The target is the PH domain of human pleckstrin homology domain-containing family A member 1. The site spans a helix, neighboring strands and loops, where exposed charges lie beside nonpolar patches, and it is engaged by a 91-residue minibinder. All structures here are modeled, and every effect on binding is a prediction rather than a measurement.

Target sequence: QNRICGFLDIEENENSGKFLRRYFILDTREDSFVWYMDNPQNLPSGSSRVGAIKLTYISKVSDATKLRPKAEFCFVMNAGMRKYFLQANDQQDLVEWVNVLNKAIK

Starting binder sequence: AYSESMSPEERRRVFFRQERGYLNMKLRKYRRDLAQGNPEALEAIRTILLLKRILEAMDRIDRAGGSASRLFRRYLPYSYYLQYLRERVDQ

Predicted structure:
């Protein structure tokens, strides 16, 4: 069972237009998508996570080009009534994240 | 994205690709901000262009199996970025 991780930018305040760089860990064993200020290996022991979503709360992950045309490599996670917008680092990274997230939420 | 199955070499290639992509994405963003009349974007653009030069030099040295010590001496004011890269290139 694999963990998939890496840096992504996330719009933490809905509709703020302000994206912040966070380190994300997708863990299908723990049913979680969590994020930190940096790779936890670079953080002080006991550092708290910035945020977390259970994968079962995510209904859809899709390319967000039409919803956020000015945000490059952007995708959206629909979690209940909220939409989380994220930016990957390049086009390949975008495709990879959308694919692995959709596999994980099935 | 990094997976548990990646070798250290694969992780280094992903790291440099992603850092390059990120800096390019931010450069394009700040160029748009500057065009829209945000003058603080100019300082960000200058910084990103220098960081990109450092990143590409570090990538070339890493591919050749070399040491970045000459970059530290040459780019002493930016040694923190070199240390940032070193700390993350093998993660």

Step 1 changes the binder from Y to F at position 2 and Q to G at position 18. In the N-terminal loop, Y2 lies against target C5 and G6; in helix 1, Q18 touches target N89 and hydrogen-bonds to D93. If these substitutions are made, the binder is predicted to bind worse, so the starting design stays. F2 keeps only its backbone hydrogen bond to target C5, and G18 merely grazes the target. Reduced packing at either position could account for the loss.

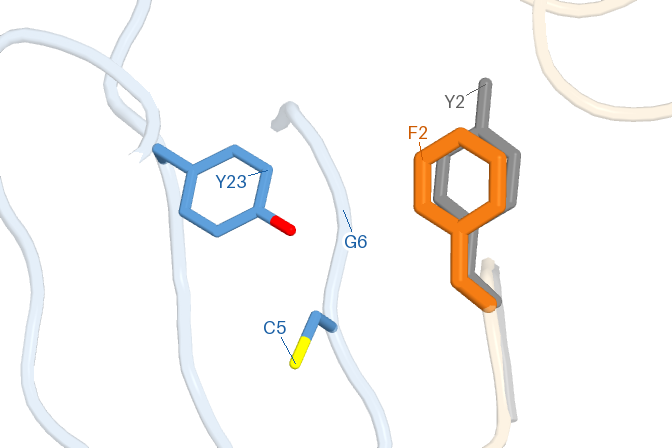
Y to F at position 2, with the old side chain gray, the new one orange and target C5, G6 and Y23 blue. These views use one predicted model apiece and draw its polar contacts as dashes; the discussion ignores those that don't recur across predictions.

Step 2 makes A to M at position 1 and Q to T at position 18. A1 touches target W97 and bonds through its backbone to D93, which is also a partner of binder Q18. Were the binder to take on both, the expected result would be improved binding, and this becomes the best design so far. M1 spreads across target I4, E96, W97 and V100, while T18 retains N89 but gives up the D93 bond. Added nonpolar contact may help, though neither substitution is tested alone.

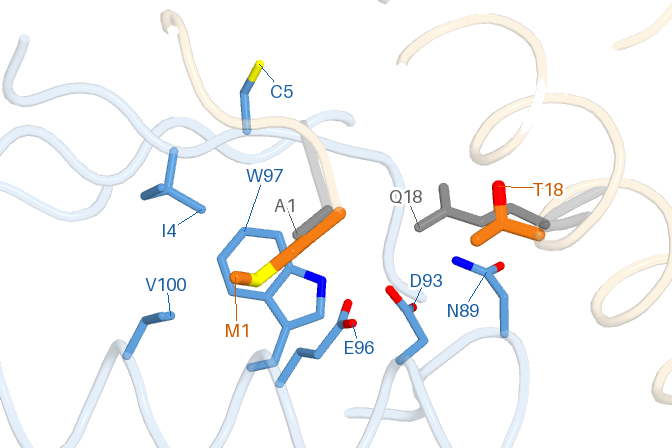
A to M at position 1 and Q to T at position 18, near target I4, N89, D93, E96, W97 and V100.

Step 3 makes M to V at position 1 and R to L at position 17. M1 covers the patch around target W97, and R17, in helix 1, forms salt bridges with target D90 and E96. Predicted affinity class: severely compromised, and the pair is dropped. V1 no longer reaches target I4 or V100, and L17 only brushes D90 and Q92. Removing a positive charge from between two carboxylates is a plausible cause, perhaps compounded by the valine.

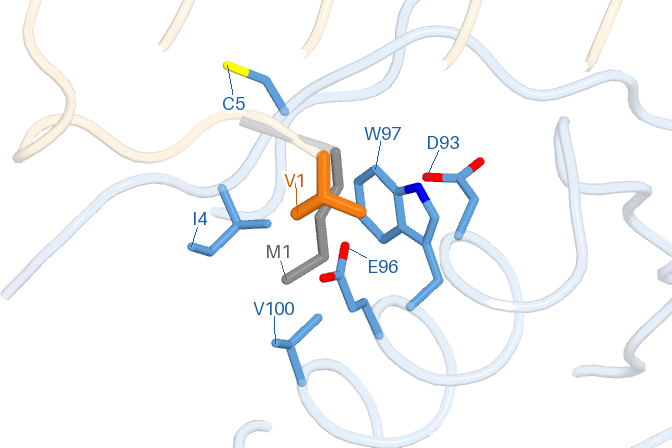
M to V at position 1, near target I4, E96, W97 and V100.

Step 4 makes T to L at position 18, Q to E at position 36 and L to R at position 76. T18 rests on target N89; Q36 in helix 1 and L76 in helix 3 have no lasting target contact. Per the model, the set boosts affinity, and all three are carried forward. L18 lies against both N89 and D93 of the target, E36 pairs with target K70, and R76 finds no steady partner. The longer reach of leucine, the new charge pair or both may be responsible.

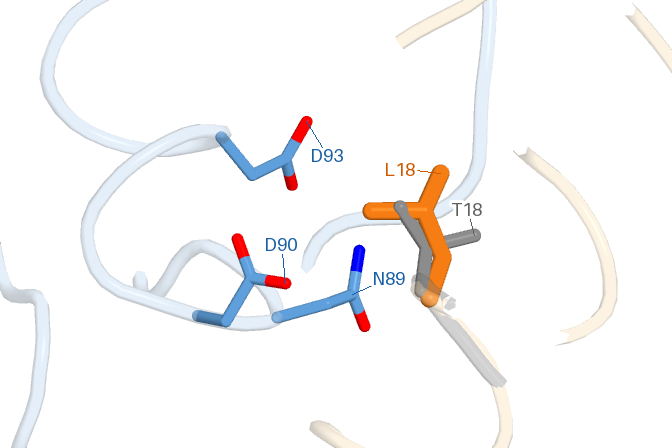
T to L at position 18, beside target N89, D90 and D93.

Step 5 makes G to A at position 21 and N to Q at position 24, both in helix 1. G21 skims target N89 and D90, whereas N24 has no regular partner. When these are applied, predicted binding weakens, so neither is kept. A21 presses on target D90, Q24 stays unengaged, and binder R17 and M25 lose their packing with target Q92 and Q87, respectively. Even a methyl group may crowd this close approach between helix and target loop.

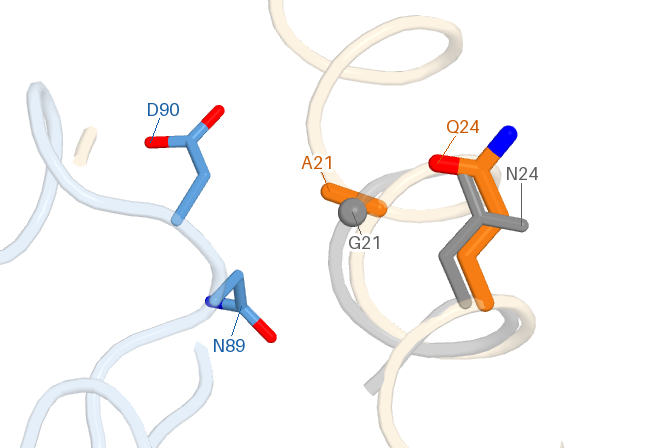
G to A at position 21 and N to Q at position 24, with target N89 and D90.

Step 6 makes M to A at position 1 and L to Q at position 18. M1 occupies the target's W97 patch, and L18 covers target N89 and D93. If both are made, the model suggests that binding will probably be worse, and the step 4 design stays. A1 packs only against target W97, while Q18 recovers its hydrogen bond to D93. That bond may not repay the lost packing, since polar groups must shed water to pair.

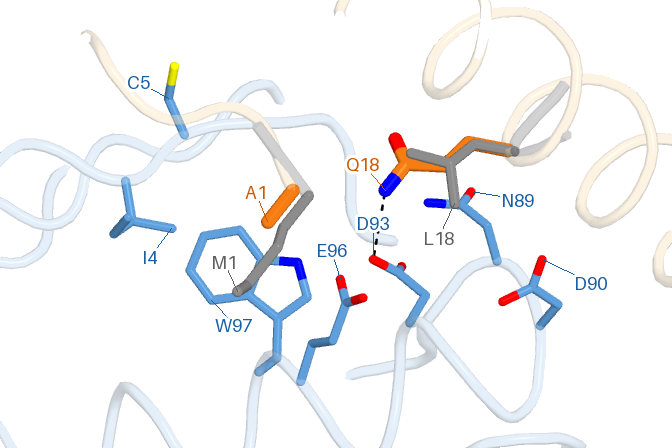
M to A at position 1 and L to Q at position 18, near target I4, N89, D93 and W97.

Step 7 makes M to F at position 1, on the target's W97 patch, and Q to T at position 91, where the C-terminal glutamine hydrogen-bonds to target N39. Were the binder to adopt these, computed binding would be about the same, and they are not retained. F1 touches the same residues as methionine, and T91 loses the N39 bond. The patch appears to accept an aromatic ring, and the terminal bond seems dispensable.

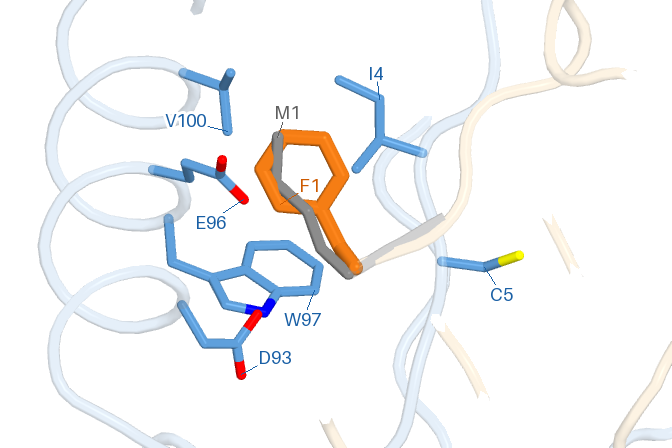
M to F at position 1, beside target I4, E96, W97 and V100.

Step 8 makes Y to T at position 22 and Q to I at position 91. Y22, in helix 1, leans on target R21 and shares a backbone hydrogen bond with N89; Q91 bonds to target N39. Predicted affinity class: compromised, leaving the best design so far unchanged. T22 hydrogen-bonds to target R21 and N89, but I91 is unengaged, and the salt bridge from binder E19 to target R21 disappears. Threonine, branched near the backbone and a poor helix former, may disturb its neighbors.

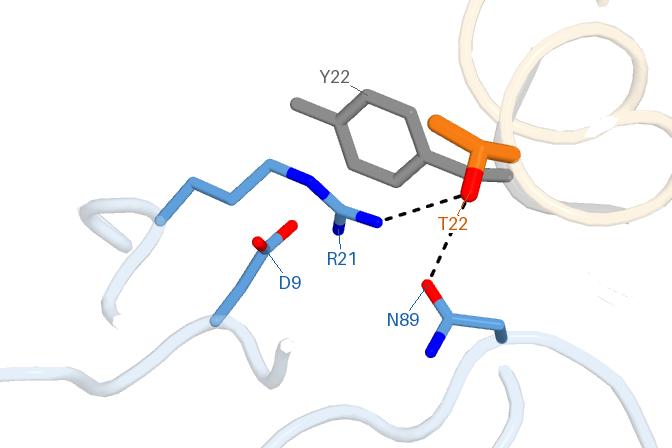
Y to T at position 22, with target D9, R21 and N89.

Step 9 makes F to W at position 15, G to A at position 21 and E to Q at position 87. G21 lightly meets target N89 and D90, while F15 in helix 1 and E87 in helix 3 lack stable contacts. Per the model, this combination lowers affinity, and it is discarded. W15 remains unengaged, binder Q87 bonds to target N42, and A21 again meets target D90 as binder R17 loses its packing on Q92. The repeated pattern points to crowding at position 21 without isolating it.

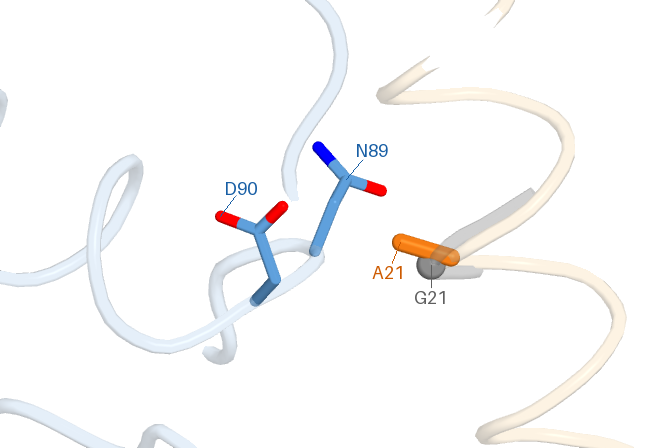
G to A at position 21, beside target N89 and D90.

Step 10 makes Y to N at position 22 and E to Y at position 87. Y22 contacts target R21 and N89, and E87 has no steady partner. When the pair is applied, modeled binding should stay about level, so the step 4 design remains. N22 touches and hydrogen-bonds to target R21, and Y87 bonds to target Q41 and N42. Position 22 may not need a ring, or the new helix 3 contacts may offset its removal.

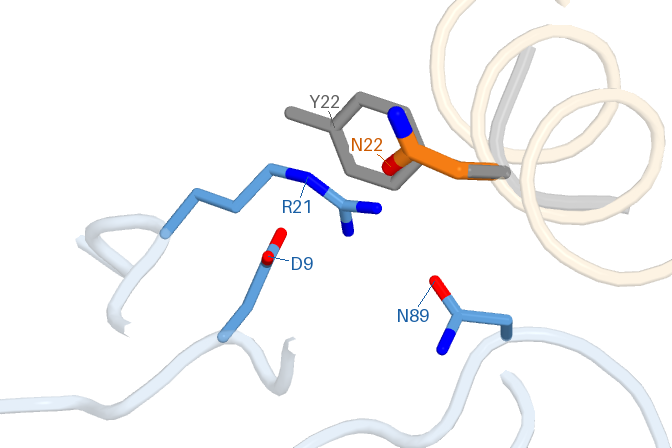
Y to N at position 22, with target D9, R21 and N89.

Step 11 makes P to A at position 77 and E to Q at position 87, two helix 3 residues without persistent target contacts. If both are made, the binder is predicted to bind better, giving a new best design so far. A77 stays off the target, while binder Q87 makes a backbone hydrogen bond to target K18. Binder Y80 and Q83 now engage target D38 and R21, respectively. Replacing proline may regularize the helix, and removing a charge may help it settle, but these effects are not separated.

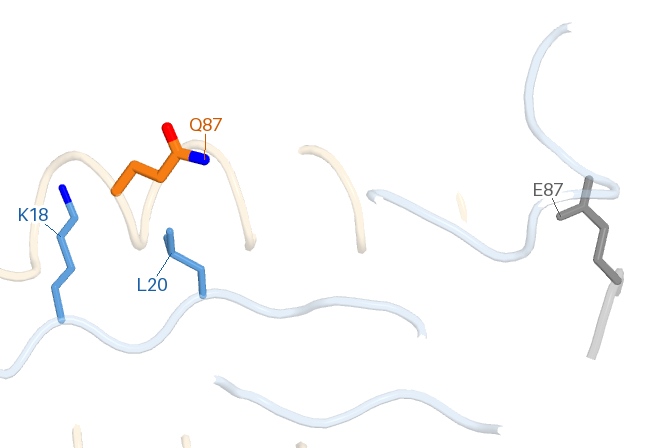
E to Q at position 87 near target K18 and L20, with the old binder laid onto the new pose.

Step 12 makes M to A at position 1, R to E at position 31 and Q to E at position 87. M1 covers the target's W97 patch, R31 in helix 1 is unengaged, and the backbone of binder Q87 bonds to target K18. Were the binder to take these on, little change in binding would be expected, and the step 11 design stays. A1 loses target I4, E96 and V100, E31 finds no partner, and E87 keeps the K18 bond while touching target L20. Barring compensation, methionine is not essential here, and the step 11 gain may owe more to removing proline.

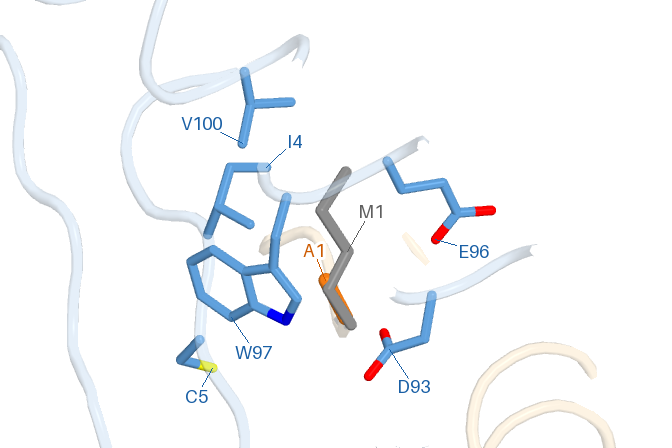
M to A at position 1, near target I4, D93, W97 and V100.

Step 13 makes M to L at position 1, on the same target patch, and R to A at position 86. R86, in helix 3, forms a salt bridge with target D9 and bonds to the F19 backbone. Predicted affinity class: essentially unaltered, and neither is adopted. L1 reproduces the contacts of methionine, whereas A86 loses those of arginine. The loss may be tolerated because binder K26 also pairs with target D9.

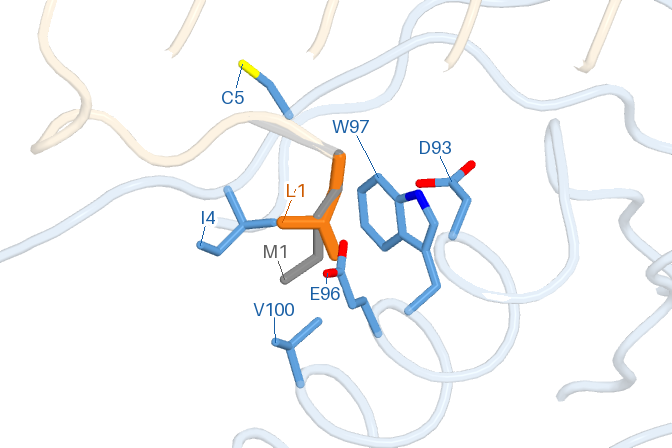
M to L at position 1, beside target I4, E96, W97 and V100.

Step 14 makes M to R at position 25 and R to A at position 86. M25, in helix 1, rests against target E72 and F73, and R86 holds target D9 and F19. Per the model, the pair leaves affinity much the same, and it is not kept. R25 preserves the packing, reaches target Q87 and the A88 backbone, and forms a salt bridge with D9, which binder positions 26 and 86 both release. The new arginine seems to replace existing interactions rather than add to them.

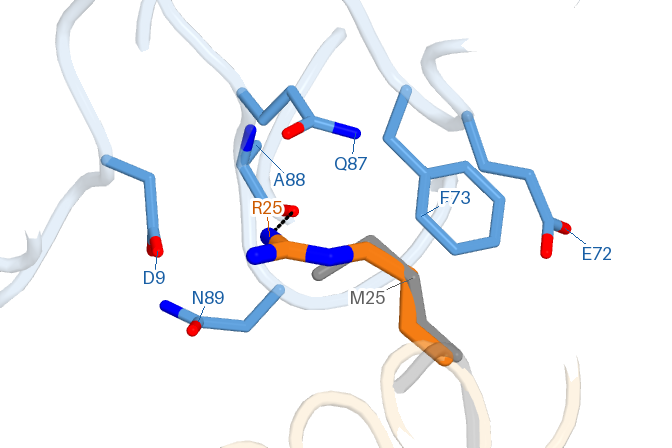
M to R at position 25, among target D9, E72, F73, Q87 and A88.

The best design overall is that of step 11, which has a confidently modeled interface and is predicted to bind far better than the start. It carries the new residues M1, L18, E36, R76, A77 and Q87.

Final binder sequence: MYSESMSPEERRRVFFRLERGYLNMKLRKYRRDLAEGNPEALEAIRTILLLKRILEAMDRIDRAGGSASRLFRRYRAYSYYLQYLRQRVDQ

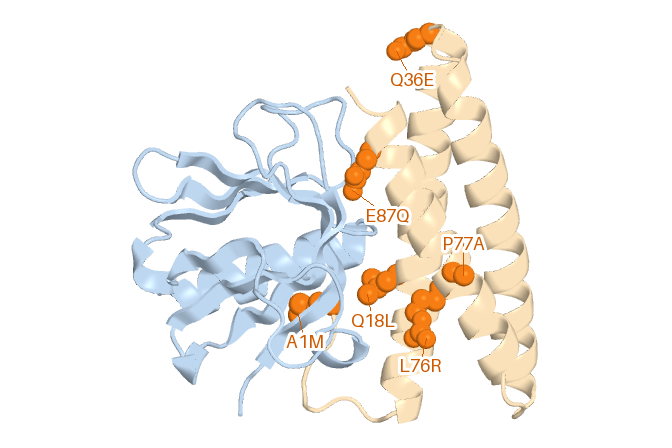
The whole final complex, with the target pale blue, the binder pale orange and side chains that differ from the start as orange spheres.

The predictions favor a binder whose first helix matches the target's charges: R17 against target D90 and E96, E19 against R21, K26 against D9 and R28 against E72. Among these, they favor leucine at position 18 over target N89 and D93, glycine at position 21, tyrosine or possibly asparagine at position 22, and a long side chain at position 25. The N-terminal loop bonds through its backbone to target R3, C5 and D93, with methionine, leucine or phenylalanine at position 1 covering the W97 patch, although alanine can suffice. Helix 3 adds mostly polar contacts and appears to do better without proline at position 77. Because substitutions come in groups, the cautions are inferences: the predictions argue against removing the charge at position 17 above all, and also against glycine at position 18, alanine at position 21, threonine at position 22 and possibly phenylalanine at position 2.